Side-chain changes in an antibody Fv designed against YajC

Target, Sec translocon accessory complex subunit YajC from Flavobacteriales: MIRPQAKKQKKEKKFQNELNKGTKVVTHSGMHGKISEVNDTTCVIDTGSGKVVFEKNAISAELSLARTPVVDKKQ

Starting Fv: VH: QVQLVQSGAEVKKPGASVKVSCKASGYTSDQTLTNWVRQAPGQGLEWMGDINTFFGKTQYDKKFQGRVTMTRDTSISTAYMELSRLRSDDTAVYYCARENLLPTDDDDWTVWGQGTTVTVSS VL: DIQMTQSPSFLSASVGDRVTITCRASQGISSYLAWYQQKPEKAPKRLIYAASSLDSGVPSRFSGSGSGTEFTLTISSLQPEDFATYYCQQYLRAPLTFGQGTKLEIK

Structure prediction before any mutation:
Amino acid sequence: MIRPQAKKQKKEKKFQNELNKGTKVVTHSGMHGKISEVNDTTCVIDTGSGKVVFEKNAISAELSLARTPVVDKKQ
Amino acid sequence: QVQLVQSGAEVKKPGASVKVSCKASGYTSDQTLTNWVRQAPGQGLEWMGDINTFFGKTQYDKKFQGRVTMTRDTSISTAYMELSRLRSDDTAVYYCARENLLPTDDDDWTVWGQGTTVTVSS
Amino acid sequence: DIQMTQSPSFLSASVGDRVTITCRASQGISSYLAWYQQKPEKAPKRLIYAASSLDSGVPSRFSGSGSGTEFTLTISSLQPEDFATYYCQQYLRAPLTFGQGTKLEIK
Repeated sequence: MIRPQAKKQKKEKKFQNELNKGTKVVTHSGMHGKISEVNDTTCVIDTGSGKVVFEKNAISAELSLARTPVVDKKQ
Repeated sequence: QVQLVQSGAEVKKPGASVKVSCKASGYTSDQTLTNWVRQAPGQGLEWMGDINTFFGKTQYDKKFQGRVTMTRDTSISTAYMELSRLRSDDTAVYYCARENLLPTDDDDWTVWGQGTTVTVSS
Repeated sequence: DIQMTQSPSFLSASVGDRVTITCRASQGISSYLAWYQQKPEKAPKRLIYAASSLDSGVPSRFSGSGSGTEFTLTISSLQPEDFATYYCQQYLRAPLTFGQGTKLEIK
């Protein structure tokens, strides 16, 4: 039980360490945006209403890699 | 450029199992999803299921639940589909199709393997 | 499950013709609709995703439209290499489902 959680956290870290500029991501809180800058421990996310600096660990691999894409076609 | 190369054609008897491999070459991201789609002779396309390469999570069409197993080995960029208890109506071409889950401007959205013919006959 | 119904099942047309293939979903799928082309003994090739977005390298004579439950694929000026079978596919939710296909013959 704890081991599945440790594997999940390891995968989250791997994903966060491989973040690329230009990709759409989702934070653990459910915020959607596109990465505009990647730094050592932080990244800048363009939310459509502005650019916000996030810790890399705020970005969710599970939500970002979900098969069902964001449904928002319009903005 | 990413290419998917599938294992060769198989001839099987009813009741046997088949395991088809699908190897990605070129750029090999694990932020991908591999679909398995089959096509019986003269018929349309039928989705069987998929596997998330990053997490290893699977989902199957209920039609194949209990008979299909999809796996992957990220160390060799290969996905597998195994179908058990084969019957004659499982005769089809089996395709793998890979999607990038987080594409960038230059990424392909999907790439297909060449197909693997599986013939099930008595 | 979301059923996809294509029409027509078979279409015969001449080089230069404008052809339209329709696809209806049994439930609303927003714009989660792709169009595939398949030539004999070849893997399917995606032409259009998100109902109207053209894949890279696909000729501009191909276009897609629609949302919700009704979708169309249009070829504005049919070319000899467009002889193929065409499938629509919804990808809103599993199981992913294809239309039964439209076989396009060139006269």

The site comprised a helical face (Lys11, Lys14, Phe15, Glu18 and the stretch from Ala61 to Leu65), strand residues Gly22 to Lys24 and Lys34, and a loop bearing Arg67 and Pro69. Target residues have no prefix, while H: and L: mark the binder's heavy and light chains, each numbered sequentially. All structures and binding effects were computed, not measured.

1. The first mutant combined H:p.Asp50Phe, H:p.Phe54Met, H:p.Phe55Pro and L:p.Tyr32Phe. H:Asp50 had formed a salt bridge with Arg67, both phenylalanines had rested against Lys11 and Leu65, and L:Tyr32 had met Pro69. The modelled interface deteriorated sharply. No reliable pose emerged, so contacts could not explain the loss.

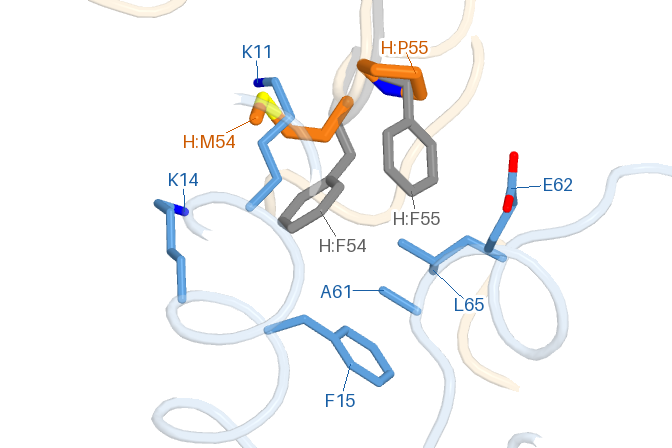
H:p.Phe54Met and H:p.Phe55Pro overlaid on the earlier pose near Lys11, Phe15 and Leu65, with old side chains gray, new ones orange and target residues blue. These views use one predicted model apiece and draw its polar contacts as dashes; only those that persist from model to model count as bonds in the text.

2. H:p.Gln31Phe replaced a CDR-H1 glutamine lying against Phe15 and Leu65. It was predicted to boost binding and gave the new working design. The ring kept both contacts and added Glu18, probably suiting this hydrophobic patch better than an amide. Elsewhere, Lys24 gained a backbone hydrogen bond with H:Pro103 and a salt bridge with H:Asp105.

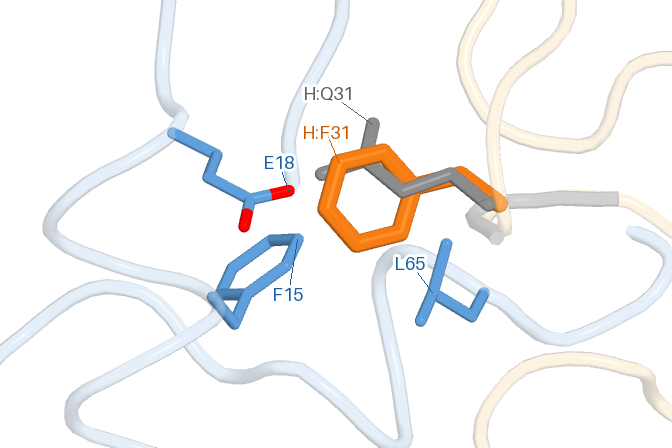
H:p.Gln31Phe with Phe15, Glu18 and Leu65.

3. Next came H:p.Asp30Glu, H:p.Pro103Val, H:p.Asp108Asn and L:p.Leu92Tyr. H:Asp30 had paired with Lys14 and H:Pro103 with the Lys24 backbone; the others had lacked stable contacts. The modelled interface improved, and all four were carried forward. H:Glu30 and H:Val103 kept those bonds and added packing against the same lysines, L:Tyr92 reached Pro69, and H:Asn108 stayed unengaged. The extra packing plausibly helped, though this mutant could not apportion credit.

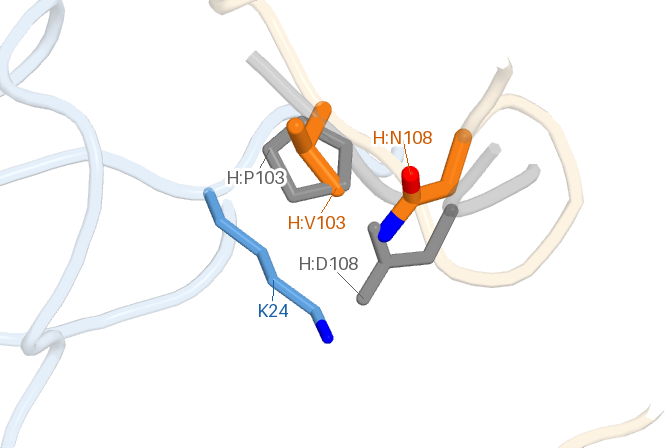
H:p.Pro103Val and H:p.Asp108Asn, shown with Lys24.

4. H:p.Val103Pro reverted only the valine, which had leaned on Lys24 and bonded to its backbone. The reversion was predicted to diminish binding. Proline merely grazed Gly22 to Lys24. With its constrained ring and no backbone NH, it was probably a poorer partner for a strand.

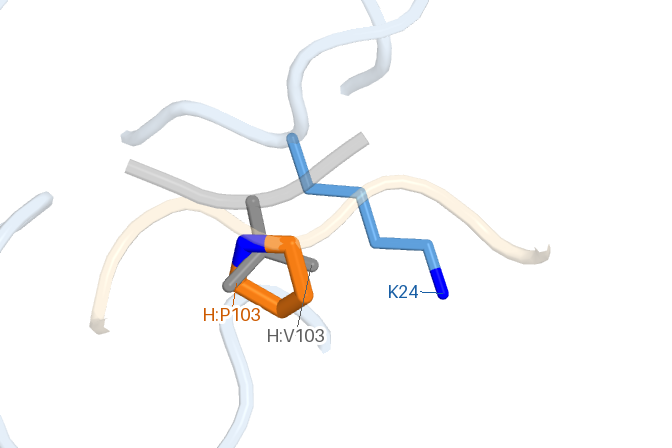
H:p.Val103Pro beside Lys24.

5. H:p.Leu33Ala, H:p.Thr34His, H:p.Glu99Gln and H:p.Thr104Ser were tried together. H:Leu33 had touched Arg67, H:Glu99 had salt-bridged it, H:Thr104 had met Gly22, and H:Thr34 had had no lasting partner. Predicted binding diminished greatly. H:Ala33 and H:Gln99 still touched Arg67, but that salt bridge vanished, as did the Gly22 contact and the CDR-H3 bonds to Lys24 and Lys34. Less negative charge around Arg67 and a loosened strand contact may both have contributed.

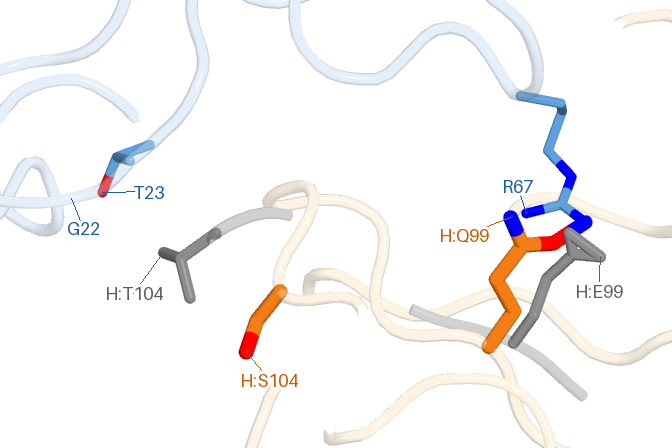
H:p.Glu99Gln and H:p.Thr104Ser with Gly22, Thr23 and Arg67.

6. H:p.Leu102Gly removed a CDR-H3 side chain nestled among Glu18, Thr23 and Leu65. The modelled interface deteriorated. Glycine made only glancing contacts, presumably leaving a gap between helices and strand while making the loop more flexible.

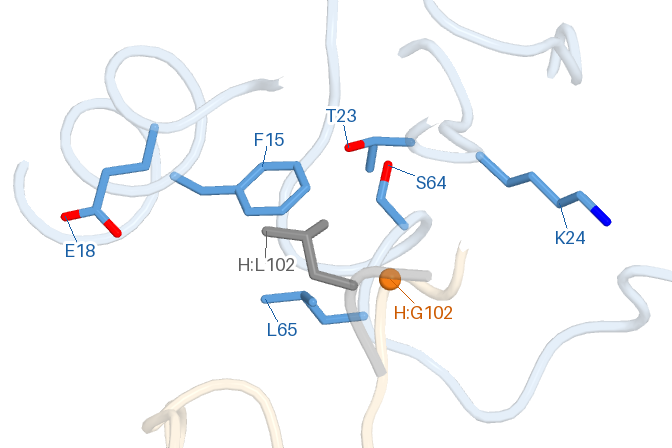
H:p.Leu102Gly amid Phe15, Glu18, Thr23 and Leu65.

7. This mutant carried H:p.Glu30Asp, H:p.Asp107Asn, H:p.Thr110Ile and L:p.Tyr92Asn. Of the old residues, only H:Glu30 (on Lys14) and L:Tyr92 (on Pro69) had steadily engaged the target. Predicted binding was essentially unchanged, and the working design stood. H:Asp30 kept the salt bridge, L:Asn92 lost Pro69, and L:Tyr91 gained Arg67. The lost packing was apparently either minor or compensated.

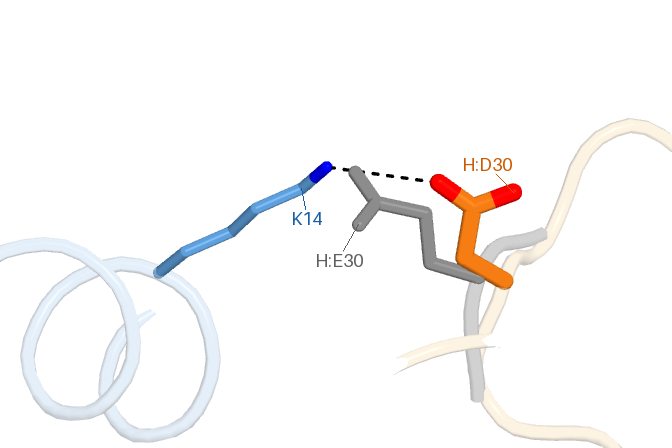
H:p.Glu30Asp beside Lys14.

8. H:p.Leu102Tyr and H:p.Asp105Glu altered the leucine touching Glu18, Thr23 and Leu65 and the aspartate bridging Lys24 and Lys34. The pair was predicted to diminish binding. Tyrosine reached Phe15 and hydrogen-bonded to Asn20, Thr23 and the Glu18 backbone but left Leu65, while glutamate held only Lys34. New hydrogen bonds must pay for displaced water, and these seemingly did not offset the losses.

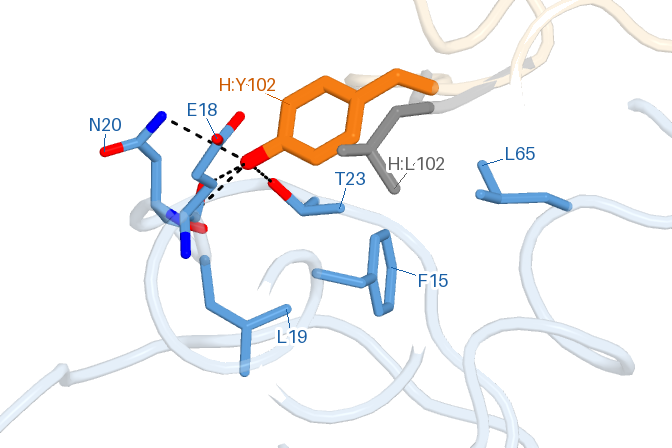
H:p.Leu102Tyr with Phe15, Glu18, Asn20, Thr23 and Leu65.

9. H:p.Glu30Asp, H:p.Phe54Trp, H:p.Leu101Thr and H:p.Thr104Tyr followed. H:Glu30 had contacted Lys14, H:Phe54 Lys11 and Leu65, H:Leu101 Leu65 and Arg67, and H:Thr104 Gly22. Overall, the modelled interface deteriorated. Tryptophan added Lys14 and Phe15, and tyrosine bonded to the Glu18 backbone, but H:Asp30 lost Lys14, H:Thr101 lost Arg67, and Lys24 switched from H:Asp105 to H:Asp106. Since H:Asp30 had reached Lys14 in other designs, the larger rings may have shifted the fit.

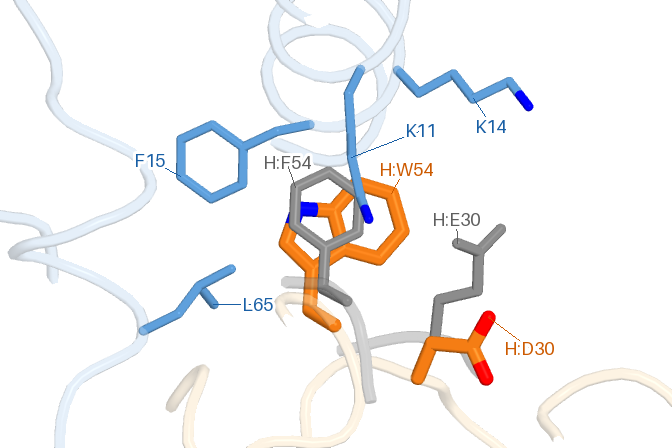
H:p.Phe54Trp and H:p.Glu30Asp with Lys11, Lys14, Phe15 and Leu65.

10. Four aromatics changed through H:p.Phe31Trp, H:p.Phe54Tyr, H:p.Phe55Arg and L:p.Tyr32Asn. The phenylalanines had surrounded Leu65, and the tyrosine had rested on Pro69. Binding was predicted to diminish severely. The complex could not be placed reliably, so disruption of the hydrophobic cluster remained only a guess.

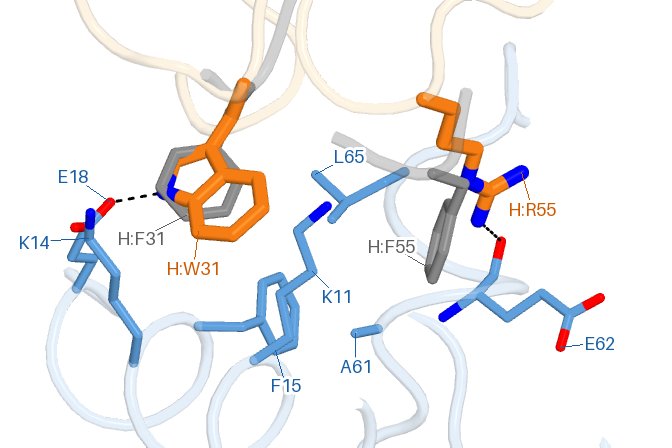
H:p.Phe31Trp and H:p.Phe55Arg with Phe15, Ala61, Glu62 and Leu65.

11. H:p.Phe54Arg alone replaced the CDR-H2 residue that had touched Lys11 and Leu65 and made a backbone hydrogen bond with Lys11. The modelled interface deteriorated drastically. Arginine retained both neighbours and a hydrogen bond, so contacts explained little. Likely costs were the missing ring and a positive charge near Lys11 and Lys14.

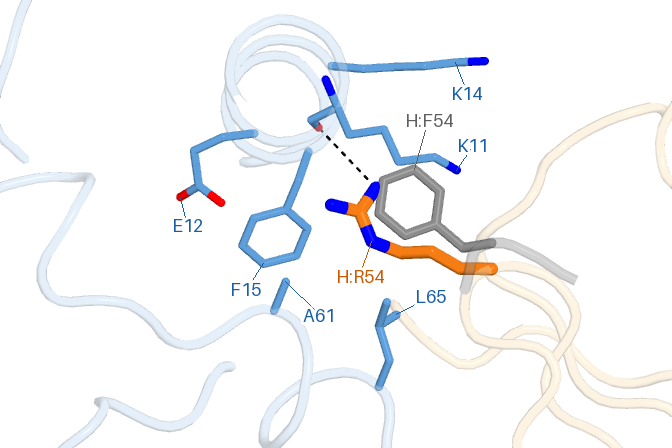
H:p.Phe54Arg among Lys11, Lys14, Phe15 and Leu65.

12. L:p.Arg93Thr changed a CDR-L3 residue with no persistent target contact. Predicted binding held level, and the substitution was not kept. Threonine only brushed Thr68, consistent with a peripheral position.

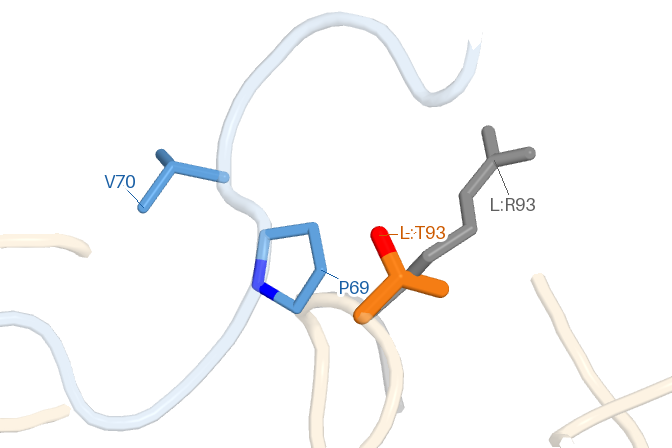
L:p.Arg93Thr near Pro69 and Val70.

13. H:p.Asp50Trp and H:p.Leu101Glu replaced a salt-bridge partner of Arg67 and a leucine lying against Leu65 and Arg67. A large deterioration of the modelled interface followed, with no dependable pose to inspect. As in the first mutant, a bulky ring at H:50 may have crowded Arg67, though a carboxylate beside Leu65 could also have been costly.

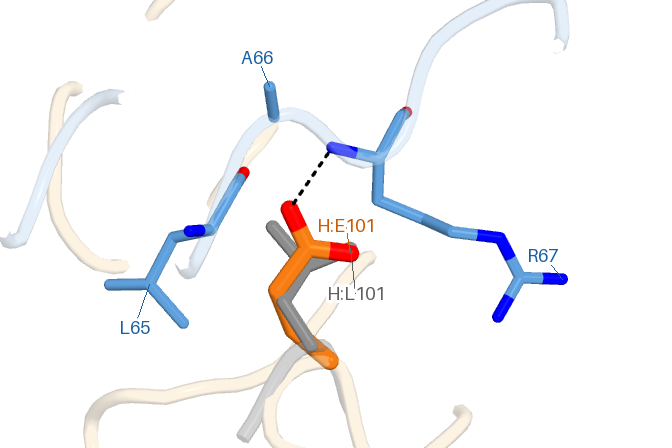
H:p.Leu101Glu with Leu65, Ala66 and Arg67.

14. H:p.Asn35Glu and H:p.Glu99Leu changed two partners of Arg67, which had held it by a hydrogen bond and a salt bridge, respectively. Together they were predicted to boost binding, and both entered the working design. H:Glu35 now supplied the salt bridge, while H:Asp50 lost its own. H:Leu99 and L:Tyr91 lay against Arg67, and L:Arg93 reached Val71. The charge had moved, and the arginine seemingly favored a well-placed acid with more nonpolar packing around it.

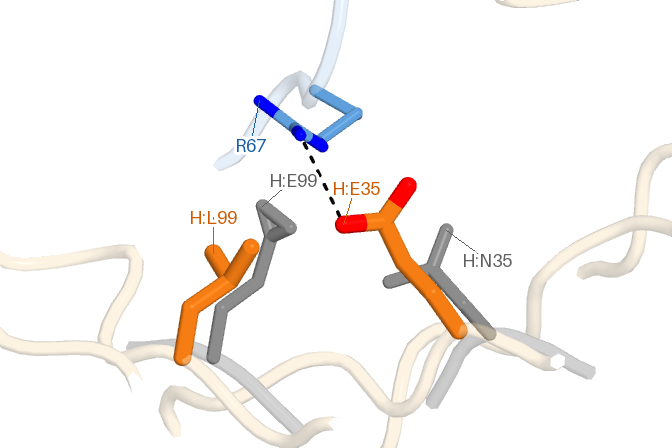
H:p.Glu99Leu and H:p.Asn35Glu around Arg67.

15. L:p.Ser53Asn altered a CDR-L2 serine that had not engaged the target. The modelled interface was about as good as before, so serine stayed. Asparagine found no partner either, and the contact between L:Arg93 and Val71 lapsed without evident cost.

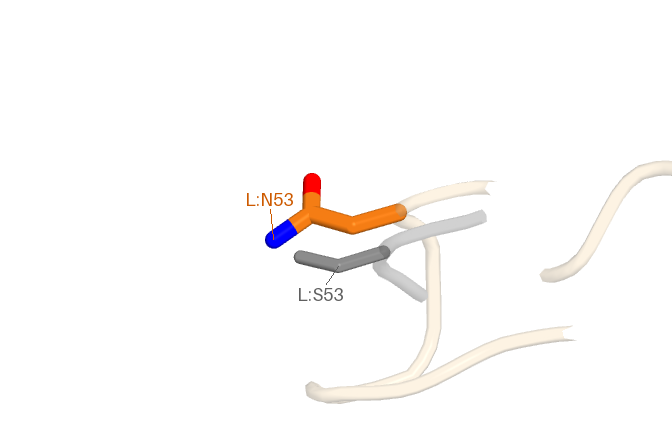
L:p.Ser53Asn, with no target residue near enough to draw.

16. H:p.Val103Pro and L:p.Tyr92Asn replaced the valine on Lys24 and the tyrosine on Pro69. Predicted binding diminished steeply. Proline kept the backbone bond but not the packing, asparagine just skimmed Thr68, H:Leu99 and L:Tyr91 left Arg67, and L:Arg93 left Val71. Proline alone had been unfavorable earlier, and loosening strand and loop contacts together may have compounded the damage.

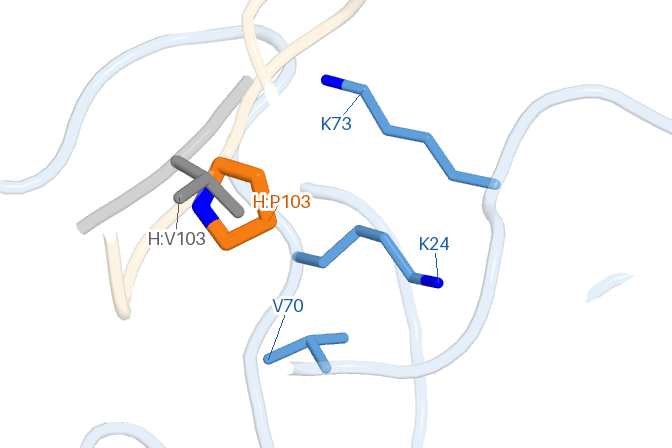
H:p.Val103Pro with Lys24, Val70 and Lys73.

The best design was mutant 14, with predicted binding far better than at the start. It carried H:p.Asp30Glu, H:p.Gln31Phe, H:p.Asn35Glu, H:p.Glu99Leu, H:p.Pro103Val, H:p.Asp108Asn and L:p.Leu92Tyr.

Final Fv: VH: QVQLVQSGAEVKKPGASVKVSCKASGYTSEFTLTEWVRQAPGQGLEWMGDINTFFGKTQYDKKFQGRVTMTRDTSISTAYMELSRLRSDDTAVYYCARLNLLVTDDDNWTVWGQGTTVTVSS VL: DIQMTQSPSFLSASVGDRVTITCRASQGISSYLAWYQQKPEKAPKRLIYAASSLDSGVPSRFSGSGSGTEFTLTISSLQPEDFATYYCQQYYRAPLTFGQGTKLEIK

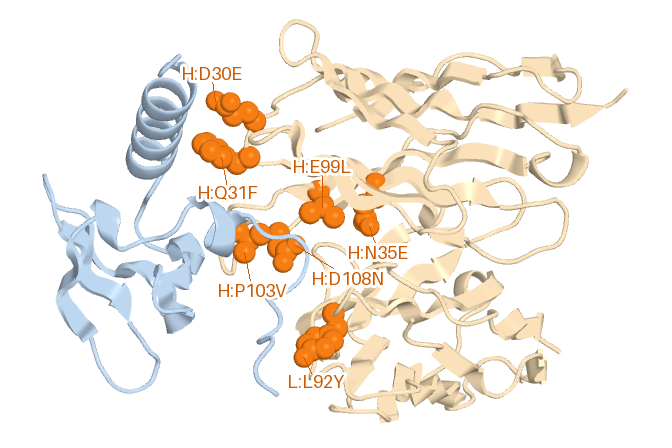
The final complex, with the target pale blue, the binder pale orange and side chains that differ from the start as orange spheres.

On the helical face, the predictions favored hydrophobic cover for Phe15 and Leu65: phenylalanine at H:31 and H:54 and leucine at H:102, each supported by a single substitution, alongside H:Phe55 and H:Leu101. Along the strands, they favored valine over proline at H:103, with H:Asp105 bridging Lys24 and Lys34. Arg67 was best served by an acid amid nonpolar side chains, here H:Glu35 together with H:Leu99. Either acid at H:30 could pair with Lys14, and L:53 and L:93 tolerated the changes tried.

The predictions disfavored arginine at H:54, glycine at H:102 and proline at H:103. Bulky aromatics at H:50, polar residues at H:101 and removing the H:99 acid without a replacement also fared poorly, though only ever tested alongside other substitutions.